Designing an antibody Fv against ribonuclease P protein component 2

The target is ribonuclease P protein component 2 from Candidatus Micrarchaeota: MIPTMREKRRYIHFKLECNRRLSETEAKDELYNAILSFLGELGFSKANPRLVEFNDNSGILMCCNPEVQRVKAALALVDKIKGENGCIRVLKVSGMIGKLQ

The starting Fv, numbered sequentially along each chain, is: VH: QVKLVQSGAEVKKPGASVKVSCKASGYTFTDYNIAWVRQAPGQGLEWIGEIDPEDGETNYAQKFQGRATMTADTSTSTVYMELSSLRSEDTAVYYCARKIPVGSIMSVWGQGTTVTVSS VL: DIQMTQSPSSLSASVGDRVTITCQASQDIDNALNWYQQKPGKAPKLLIYYAEERGSGVPSRFSGSGSGTDYTFTISSLQPEDIATYYCQQGYDSPSTFGGGTKVEIK

The predicted pose of the binder on its target:
């Protein structure tokens, strides 16, 4: 394996904008399916997305740093949530606080 | 269920060291950092530092740099915090907390470990 | 280090009252502001993160607002079980720092 810099995690603060409140499980399904649909199986595996916080249609999604722009693109393409009109607003993308250099 | 369970109370003399454990369960241990926060009697909360269990990377408040040492054992899902050269002002309850690094969000806390440093 | 100035240090209110606690940071912290509740003898509990987002299982009477350096935590209708000390905390820069706390009592 070629030595590389260790990949770092990025965190995406997001809001689900739709007419219903989703459970954590429903939100995870919507987010992961959107990412899988856009990136495919290989891209999904590389991004390794994880929902790390969710409540009241807002949350934090973790992914591998090299893939963050593709994950953001996947989320930006969403126009249906649970089959109804909706979108996913990305509010902030960051790494670890105090180590974002 | 997400849970952090800490080791029991300690009584130490000035100049000694203490090592407090924090065992995590109910979540993927390496997905979150563990932060340590202390509270002296009748006082507010003070952040000591944190560890990323995935790679062992640590970050300490300047006040504790050189005295605090944090380690993680992924095989037991346990973090340890050691504080050396204890003084009476180190008497406090020491908490571990599961931390989402962005925003420093401490969503789940251990029960606390009382450390008493008496002359 | 970012200093967090929390006020008031204590307050006394009746059940049903609206309670407001403020927190001011020594610099802009870009909404990286969390609120915790701590009951006597217990660990702190996260109530609000990112200035306005309620933590899981947190009652809707708890809310947060603010931006920049100025943040507000509100209990819309104080309940007996809300007797506690409340802390703000900035998560913008290391070291993470806490406000001095606000002790809330029922009169």
């Amino acid at each position: 394996m070629i030595p590389t810099m260790r990949e770092k995690r990025r965190y995406i603060h997001f809001k689900l904008e739709c007419n219903r409140r989703l459970s954590e499980t429903e939100a995870k399904d919507e987010l992961y399916n959107a990412i899988l649909s856009f990136l495919g199986e290989l891209g999904f595996s590389k991004a390794n997305p994880r929902l790390v916080e969710f409540n009241d249609n807002s949350g934090i999604l973790m992914c591998c740093n090299p893939e963050v722009q593709r994950v953001k693109a996947a989320l930006a393409l969403v126009d249906k949530i649970k089959g109804e009109n909706g979108c996913i607003r990305v509010l902030k993308v960051s790494g670890m606080i105090g180590k974002l250099q | 269920q997400v849970k952090l369970v800490q080791s029991g109370a300690e009584v130490k003399k000035p100049g000694a060291s203490v090592k407090v454990s924090c065992k995590a369960s109910g979540y993927t241990f390496t997905d979150y950092n563990i932060a340590w926060v202390r509270q002296a009697p009748g006082q507010g909360l003070e952040w000591i530092g944190e560890i990323d269990p995935e790679d062992g990377e640590t970050n300490y408040a300047q006040k504790f740099q050189g005295r605090a040492t944090m380690t993680a054992d992924t095989s037991t899902s346990t973090v340890y915090m050691e504080l050396s050269s204890l003084r009476s002002e180190d008497t406090a309850v020491y908490y571990c907390a599961r931390k989402i690094p962005v925003g420093s969000i401490m969503s789940v806390w251990g029960q606390g470990t009382t450390v008493t440093v008496s002359s | 280090d970012i200093q967090m100035t929390q006020s008031p240090s204590s307050l006394s209110a009746s059940v049903g009252d609206r309670v407001t606690i403020t927190c001011q940071a020594s610099q802009d912290i870009d909404n990286a502001l969390n609120w915790y509740q701590q009951k006597p003898g217990k660990a702190p509990k996260l109530l609000i993160y990112y200035a306005e987002e309620r933590g899981s299982g947190v009652p809707s009477r708890f809310s947060g607002s603010g931006s920049g350096t100025d943040y507000t935590f509100t209990i819309s209708s104080l309940q007996p079980e809300d007797i506690a000390t409340y802390y703000c905390q900035q998560g913008y820069d290391s070291p993470s720092t806490f406000g001095g706390g606000t002790k809330v009592e029922i009169k």

All structures and changes in binding described here come from computation, not measurement.

Say we engineer heavy-chain E54K into the binder. Is the prediction a gain, a loss or no real change in binding? A large loss. In the parent sequence, this CDR-H2 glutamate forms a salt bridge with target R9, whereas the lysine variant cannot be placed reliably on the target. Reversing the charge probably turns attraction into repulsion, so E54 stays.

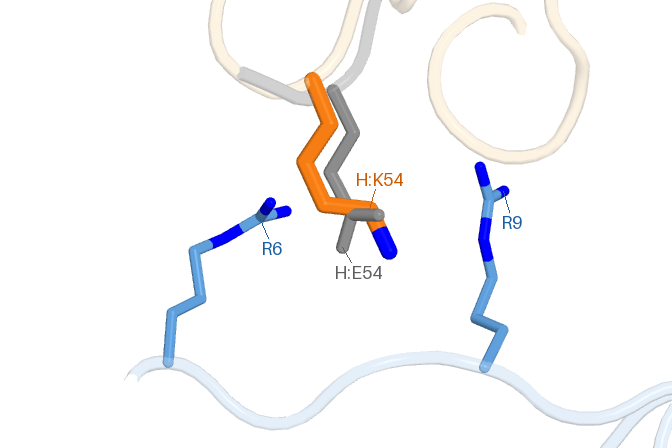
Heavy-chain E54K is laid onto the parent's pose near target R6 and R9, with the old side chain gray, the new one orange and target residues blue. Here and below, any dashes link polar atoms that lie close in one sampled model; some don't hold up in repeat predictions, and the text doesn't count them.

Is the light-chain G91W variant predicted to bind less or more avidly than the parent sequence? Much less avidly. G91, in CDR-L3, only grazes target I97, and with tryptophan there the binding arrangement becomes uncertain. The largest side chain may simply not fit where glycine has none. The mutation is dropped.

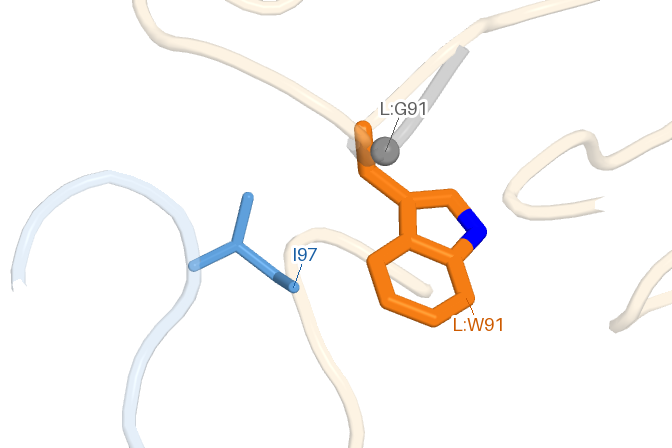
Light-chain G91W is laid onto the parent's pose beside target I97.

Is the version with light-chain Y49F and S56F expected to be a better binder than the parent sequence? No, a far poorer one. Framework Y49 rests against target E53, and S56 in CDR-L2 brushes target E53 and N55. The variant has no dependable modelled complex. Both mutations remove a hydroxyl near polar target residues, and S56F also adds bulk, but either could be responsible. Neither is kept.

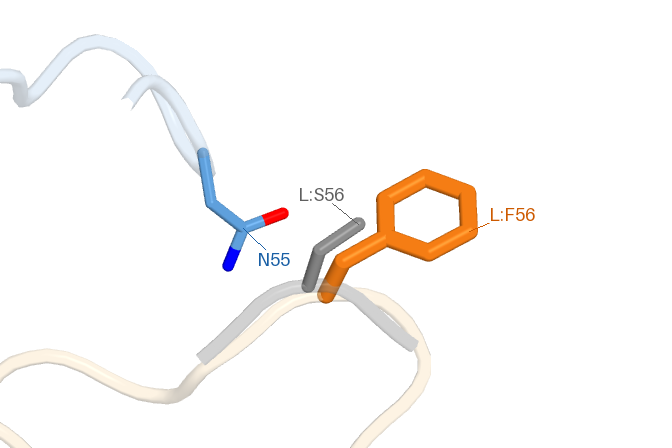
Light-chain S56F is laid onto the parent's pose near target N55.

Should the variant with heavy-chain I100T and light-chain Y92S be considered a downgrade? Yes, the predicted downgrade is large. Heavy-chain I100, in CDR-H3, lies against a hydrophobic strand surface made of target Y11, V52 and I60, while light-chain Y92 in CDR-L3 just reaches target I97. No convincing pose emerges after the mutations. A smaller, more polar threonine on that surface is the likelier cause, though the pairing leaves this unproven. The parent sequence stands.

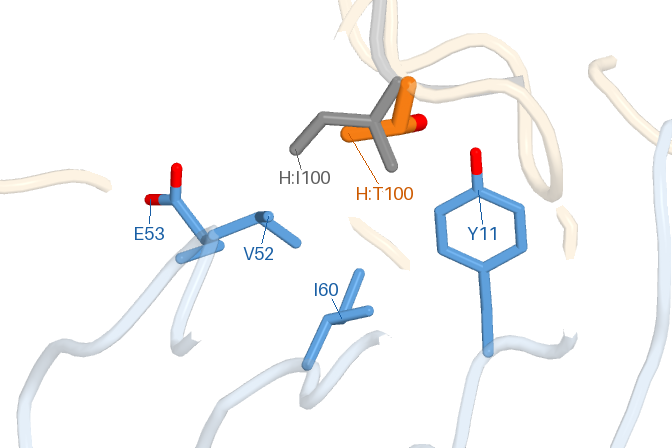
Heavy-chain I100T is laid onto the parent's pose among target Y11, V52, E53 and I60.

Does heavy-chain E54M leave predicted binding intact? Yes, essentially untouched. Methionine lies along target R9 in place of the glutamate's salt bridge, and heavy-chain Y32 loses its hydrogen bond to the backbone of target V52. The salt bridge therefore looks dispensable, and the trouble with lysine was probably its positive charge. With nothing gained, E54 remains.

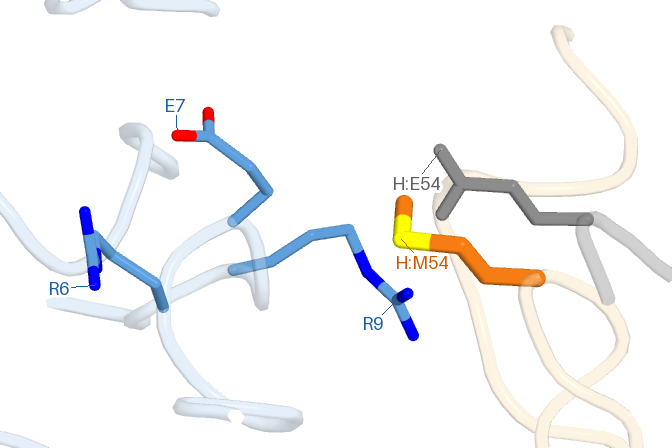
Heavy-chain E54M is shown with target R6, E7 and R9.

Does heavy-chain Y32I make the modelled association less stable? No, it becomes more stable. The CDR-H1 tyrosine both touches target V52 and hydrogen-bonds to its backbone, and isoleucine keeps only the nonpolar contact. Elsewhere, heavy-chain T28 gains a hydrogen bond to target R50, and heavy-chain E54 settles against target R9. A compact hydrophobic side chain may let the neighboring residues seat better. This variant becomes the parent sequence.

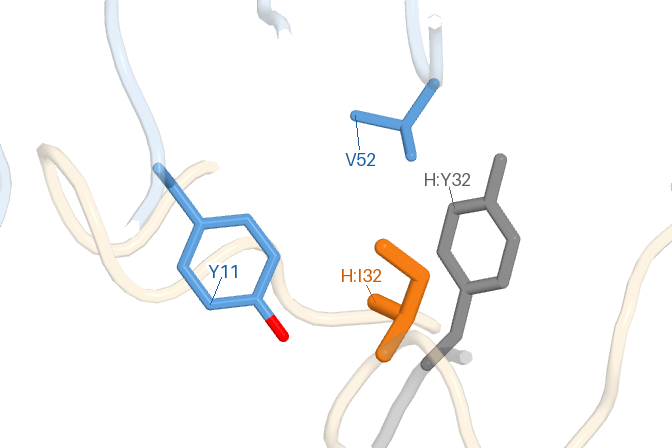
Heavy-chain Y32I is shown with target Y11 and V52.

Suppose we introduce light-chain Y50Q. Should we expect a gain, a loss or no real change in binding? No real change. The CDR-L2 tyrosine contacts target H13 and K92, while glutamine retains only H13. Hydrogen bonds appear from the light-chain D30 backbone to target K92 and from light-chain E53 to target H13, and heavy-chain E54 loses its packing against target R9. These shifts seem to cancel, and the parent sequence is unchanged.

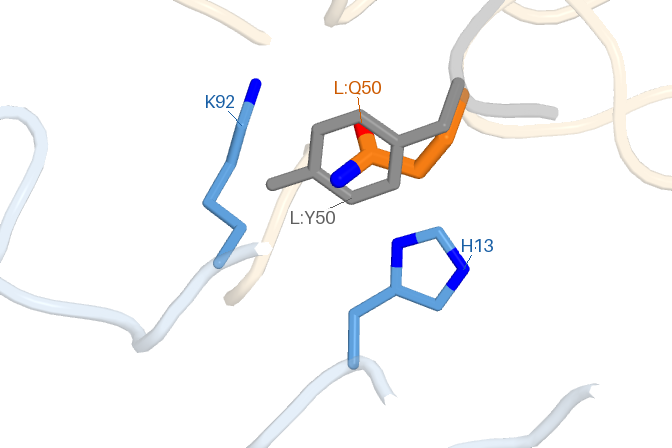
Light-chain Y50Q is shown with target H13 and K92.

With light-chain Y50Q and E53F together, is the Fv predicted to bind less or more avidly than the parent sequence? More avidly. Q50 again keeps its contact with target H13. Light-chain E53, also in CDR-L2, touches target H13 and hydrogen-bonds to target S58; phenylalanine gives up that bond but covers both residues and reaches target L91. Heavy-chain I100 also gains contact with target V52.

Since Y50Q alone makes little difference, the gain probably comes from E53F, at least alongside Q50. An aromatic ring plausibly suits a histidine and leucine surface better than a charge that prefers water. Both mutations are carried forward.

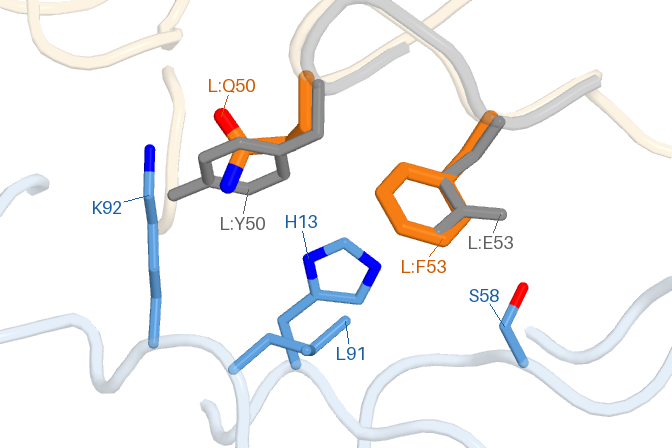
Light-chain E53F and Y50Q are shown with target H13, S58, L91 and K92.

Is the heavy-chain I32R version a better predicted binder than the parent sequence? No, it is much poorer. Isoleucine sits against target Y11 and V52, and the arginine variant finds no trustworthy position on the target. A long, charged side chain is probably hard to bury at this nonpolar spot. I32 is retained.

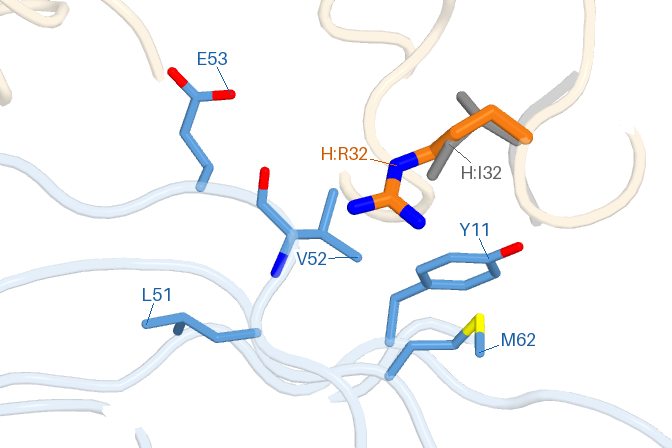
Heavy-chain I32R is laid onto the parent's pose near target Y11, V52, E53 and M62.

Would heavy-chain V102I count as a downgrade? No, it is a predicted upgrade. The CDR-H3 valine contacts target Y11, I60, K92 and S94, and isoleucine holds all of these while extending to target V93. Heavy-chain D55 also gains a salt bridge with target R6. The extra carbon seems to fill spare room while preserving the branched, hydrophobic shape. V102I joins the parent sequence.

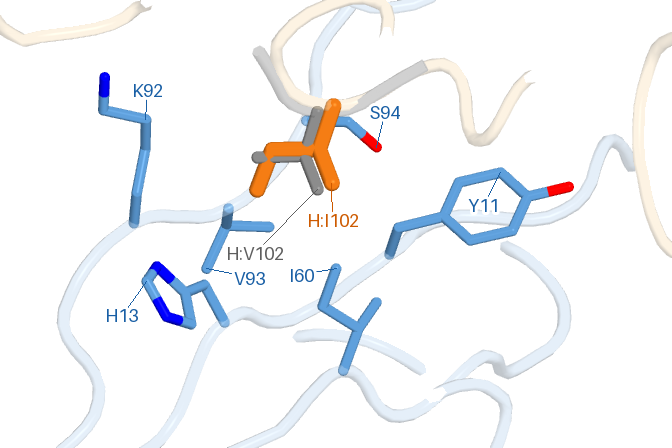
Heavy-chain V102I is shown with target Y11, I60, K92, V93 and S94.

Does modelled binding survive heavy-chain P101L intact? No, it is severely impaired. Like the CDR-H3 proline, leucine touches target Y11, and it also reaches target S94. However, heavy-chain E57 loses its salt bridge with target K8, and the light-chain R54 backbone loses its hydrogen bond to target N55. Proline's rigid ring may hold the loop in a shape the wider interface relies on, which would matter more than an added contact. P101 stays.

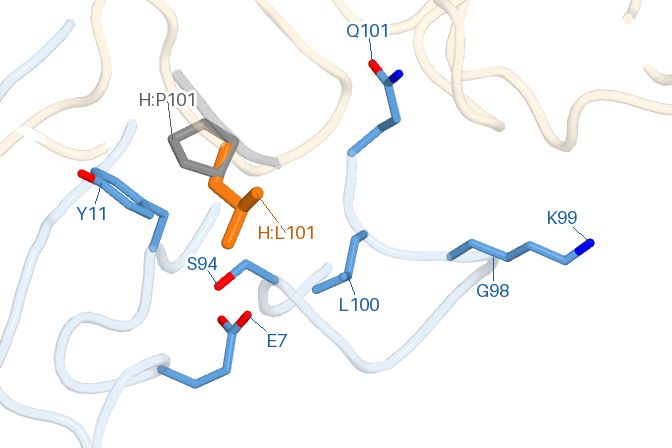
Heavy-chain P101L is shown with target Y11, S94 and neighboring residues.

Do heavy-chain I102R and light-chain G91D destabilize the predicted association? Yes, greatly. Arginine leaves the isoleucine's site around target Y11 and I60 and lies against target S94, K99 and L100. Light-chain position 91 has no lasting target contact as either glycine or aspartate. The binder shifts, losing the hydrogen bond from heavy-chain R98 to the target V52 backbone, the contact of light-chain F53 with target S58, and the salt bridge from light-chain R54 to target D56. Charging a hydrophobic anchor is a plausible cause, but G91D may contribute too. Both are discarded.

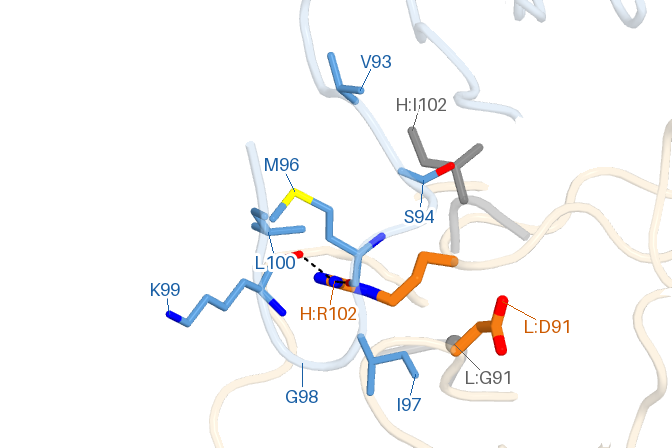
Heavy-chain I102R and light-chain G91D are shown with target S94, I97, K99 and L100.

Say we build in heavy-chain N33F. Is the computed effect on binding a gain, a loss or no real change? No real change. The CDR-H1 asparagine hydrogen-bonds to target R9, whereas phenylalanine meets target I97, and the heavy-chain T30 backbone also lets go of target R9. New hydrophobic contact appears to roughly offset the lost polar bonds. The parent sequence keeps N33.

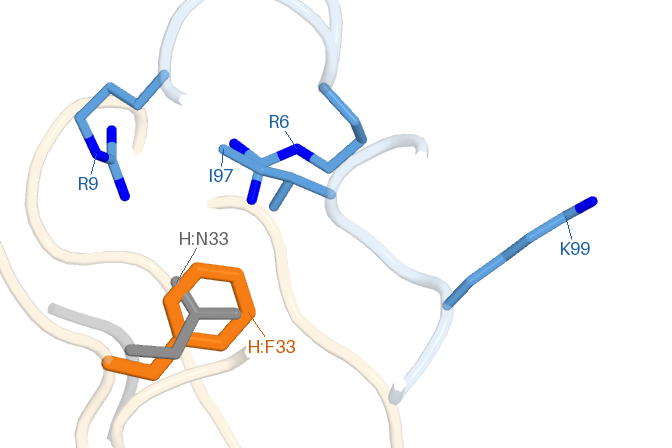
Heavy-chain N33F is shown with target R6, R9, I97 and K99.

Should we expect the variant with light-chain Y49D and D93P to bind less or more avidly? Less avidly. Y49 now rests against target H13, and aspartate makes no steady contact in its place. In CDR-L3, D93 has no regular partner, and proline merely skims target Q101. Heavy-chain I100 and S107 pick up contacts with target E53, and light-chain Q50 gains a hydrogen bond to target H13, apparently without compensating. The missing aromatic ring may explain the loss, although proline could also distort its loop. Neither mutation is adopted.

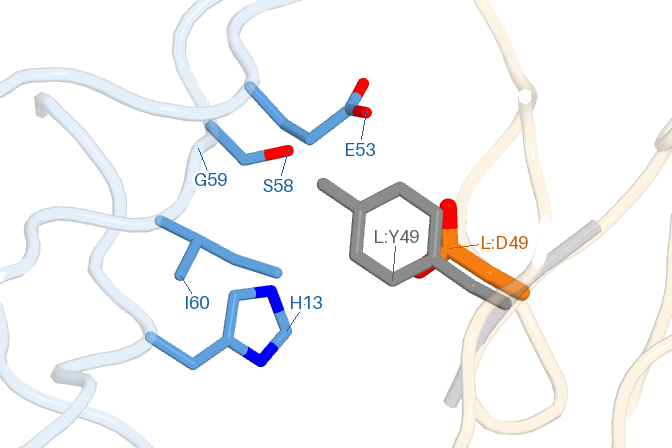
Light-chain Y49D is shown with target H13, E53, S58 and I60.

Does light-chain S96W give a better predicted binder than the parent sequence? No, they are on par. Neither serine nor tryptophan at this CDR-L3 position makes sustained contact with the target, so the added bulk seems to have nothing to engage. Heavy-chain D55 loses its salt bridge with target R6 at little apparent cost. S96 is left in place.

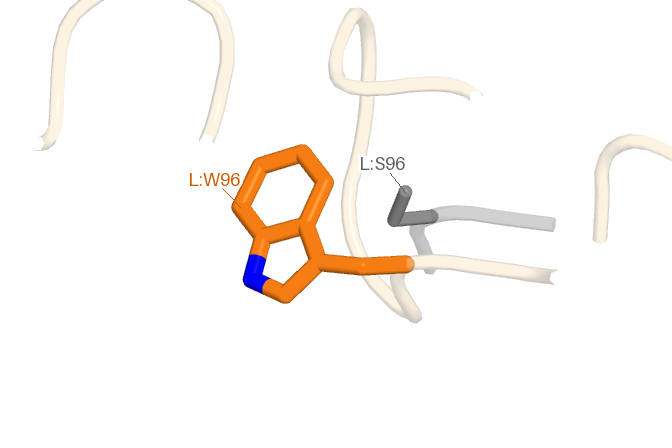
Light-chain S96W is shown with no target residue close enough to be drawn.

Is heavy-chain I32Y, which restores the starting residue, a downgrade from the parent sequence? Yes, a large predicted downgrade. Both side chains touch target V52. With tyrosine, heavy-chain R98 loses its hydrogen bond to the target V52 backbone, while light-chain Y92 gains contact with target K99. These changes hardly explain the size of the loss, but its direction agrees with Y32I and suggests that the site prefers a compact side chain. I32 stays.

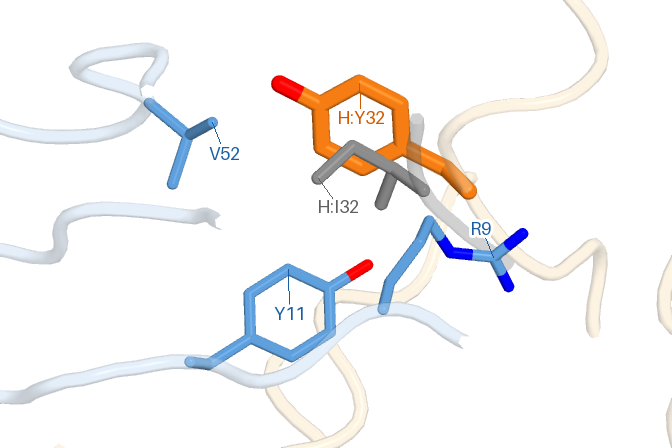
Heavy-chain I32Y is shown with target R9, Y11 and V52.

The best design overall carries heavy-chain Y32I and V102I with light-chain Y50Q and E53F. It is predicted to bind far better than the starting Fv, through a confidently modelled interface.

Its sequence is: VH: QVKLVQSGAEVKKPGASVKVSCKASGYTFTDINIAWVRQAPGQGLEWIGEIDPEDGETNYAQKFQGRATMTADTSTSTVYMELSSLRSEDTAVYYCARKIPIGSIMSVWGQGTTVTVSS VL: DIQMTQSPSSLSASVGDRVTITCQASQDIDNALNWYQQKPGKAPKLLIYQAEFRGSGVPSRFSGSGSGTDYTFTISSLQPEDIATYYCQQGYDSPSTFGGGTKVEIK

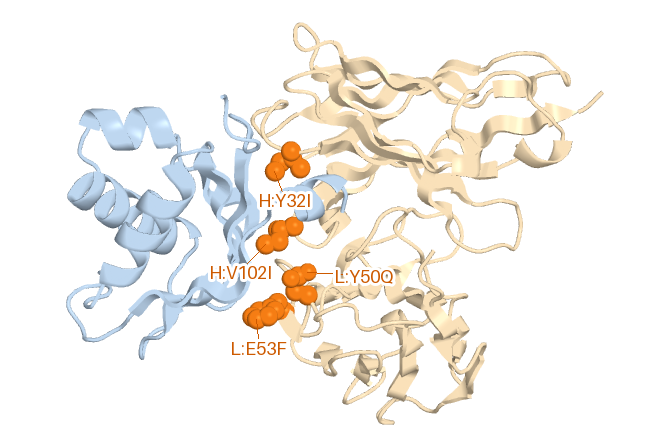
The whole final complex is shown with the target pale blue, the binder pale orange and the side chains that differ from the start as orange spheres.

The predictions favor a binder that covers the target's strand surface around Y11, V52 and I60 with compact hydrophobic side chains. Isoleucine is the preferred residue among those tried at heavy-chain 32 and 102, and is worth keeping at heavy-chain 100, with proline at 101. Around target H13, they favor phenylalanine at light-chain 53, reaching target S58 and L91, and probably tyrosine at light-chain 49. Light-chain 50 accepts glutamine or tyrosine.

Polar contacts surround this core. Heavy-chain D31, D52, E54, D55 and E57 face the target's basic R6, K8, R9 and R50, although position 54 also tolerates methionine. Light-chain D30 pairs with target K92, light-chain R54 with target D56, and heavy-chain R98 with the target V52 backbone.

The predictions argue against lysine at heavy-chain 54, arginine or tyrosine at heavy-chain 32, leucine at heavy-chain 101 and tryptophan at light-chain 91. Less certainly, since the evidence comes from paired mutations, they also disfavor polar or charged residues at heavy-chain 100 and 102.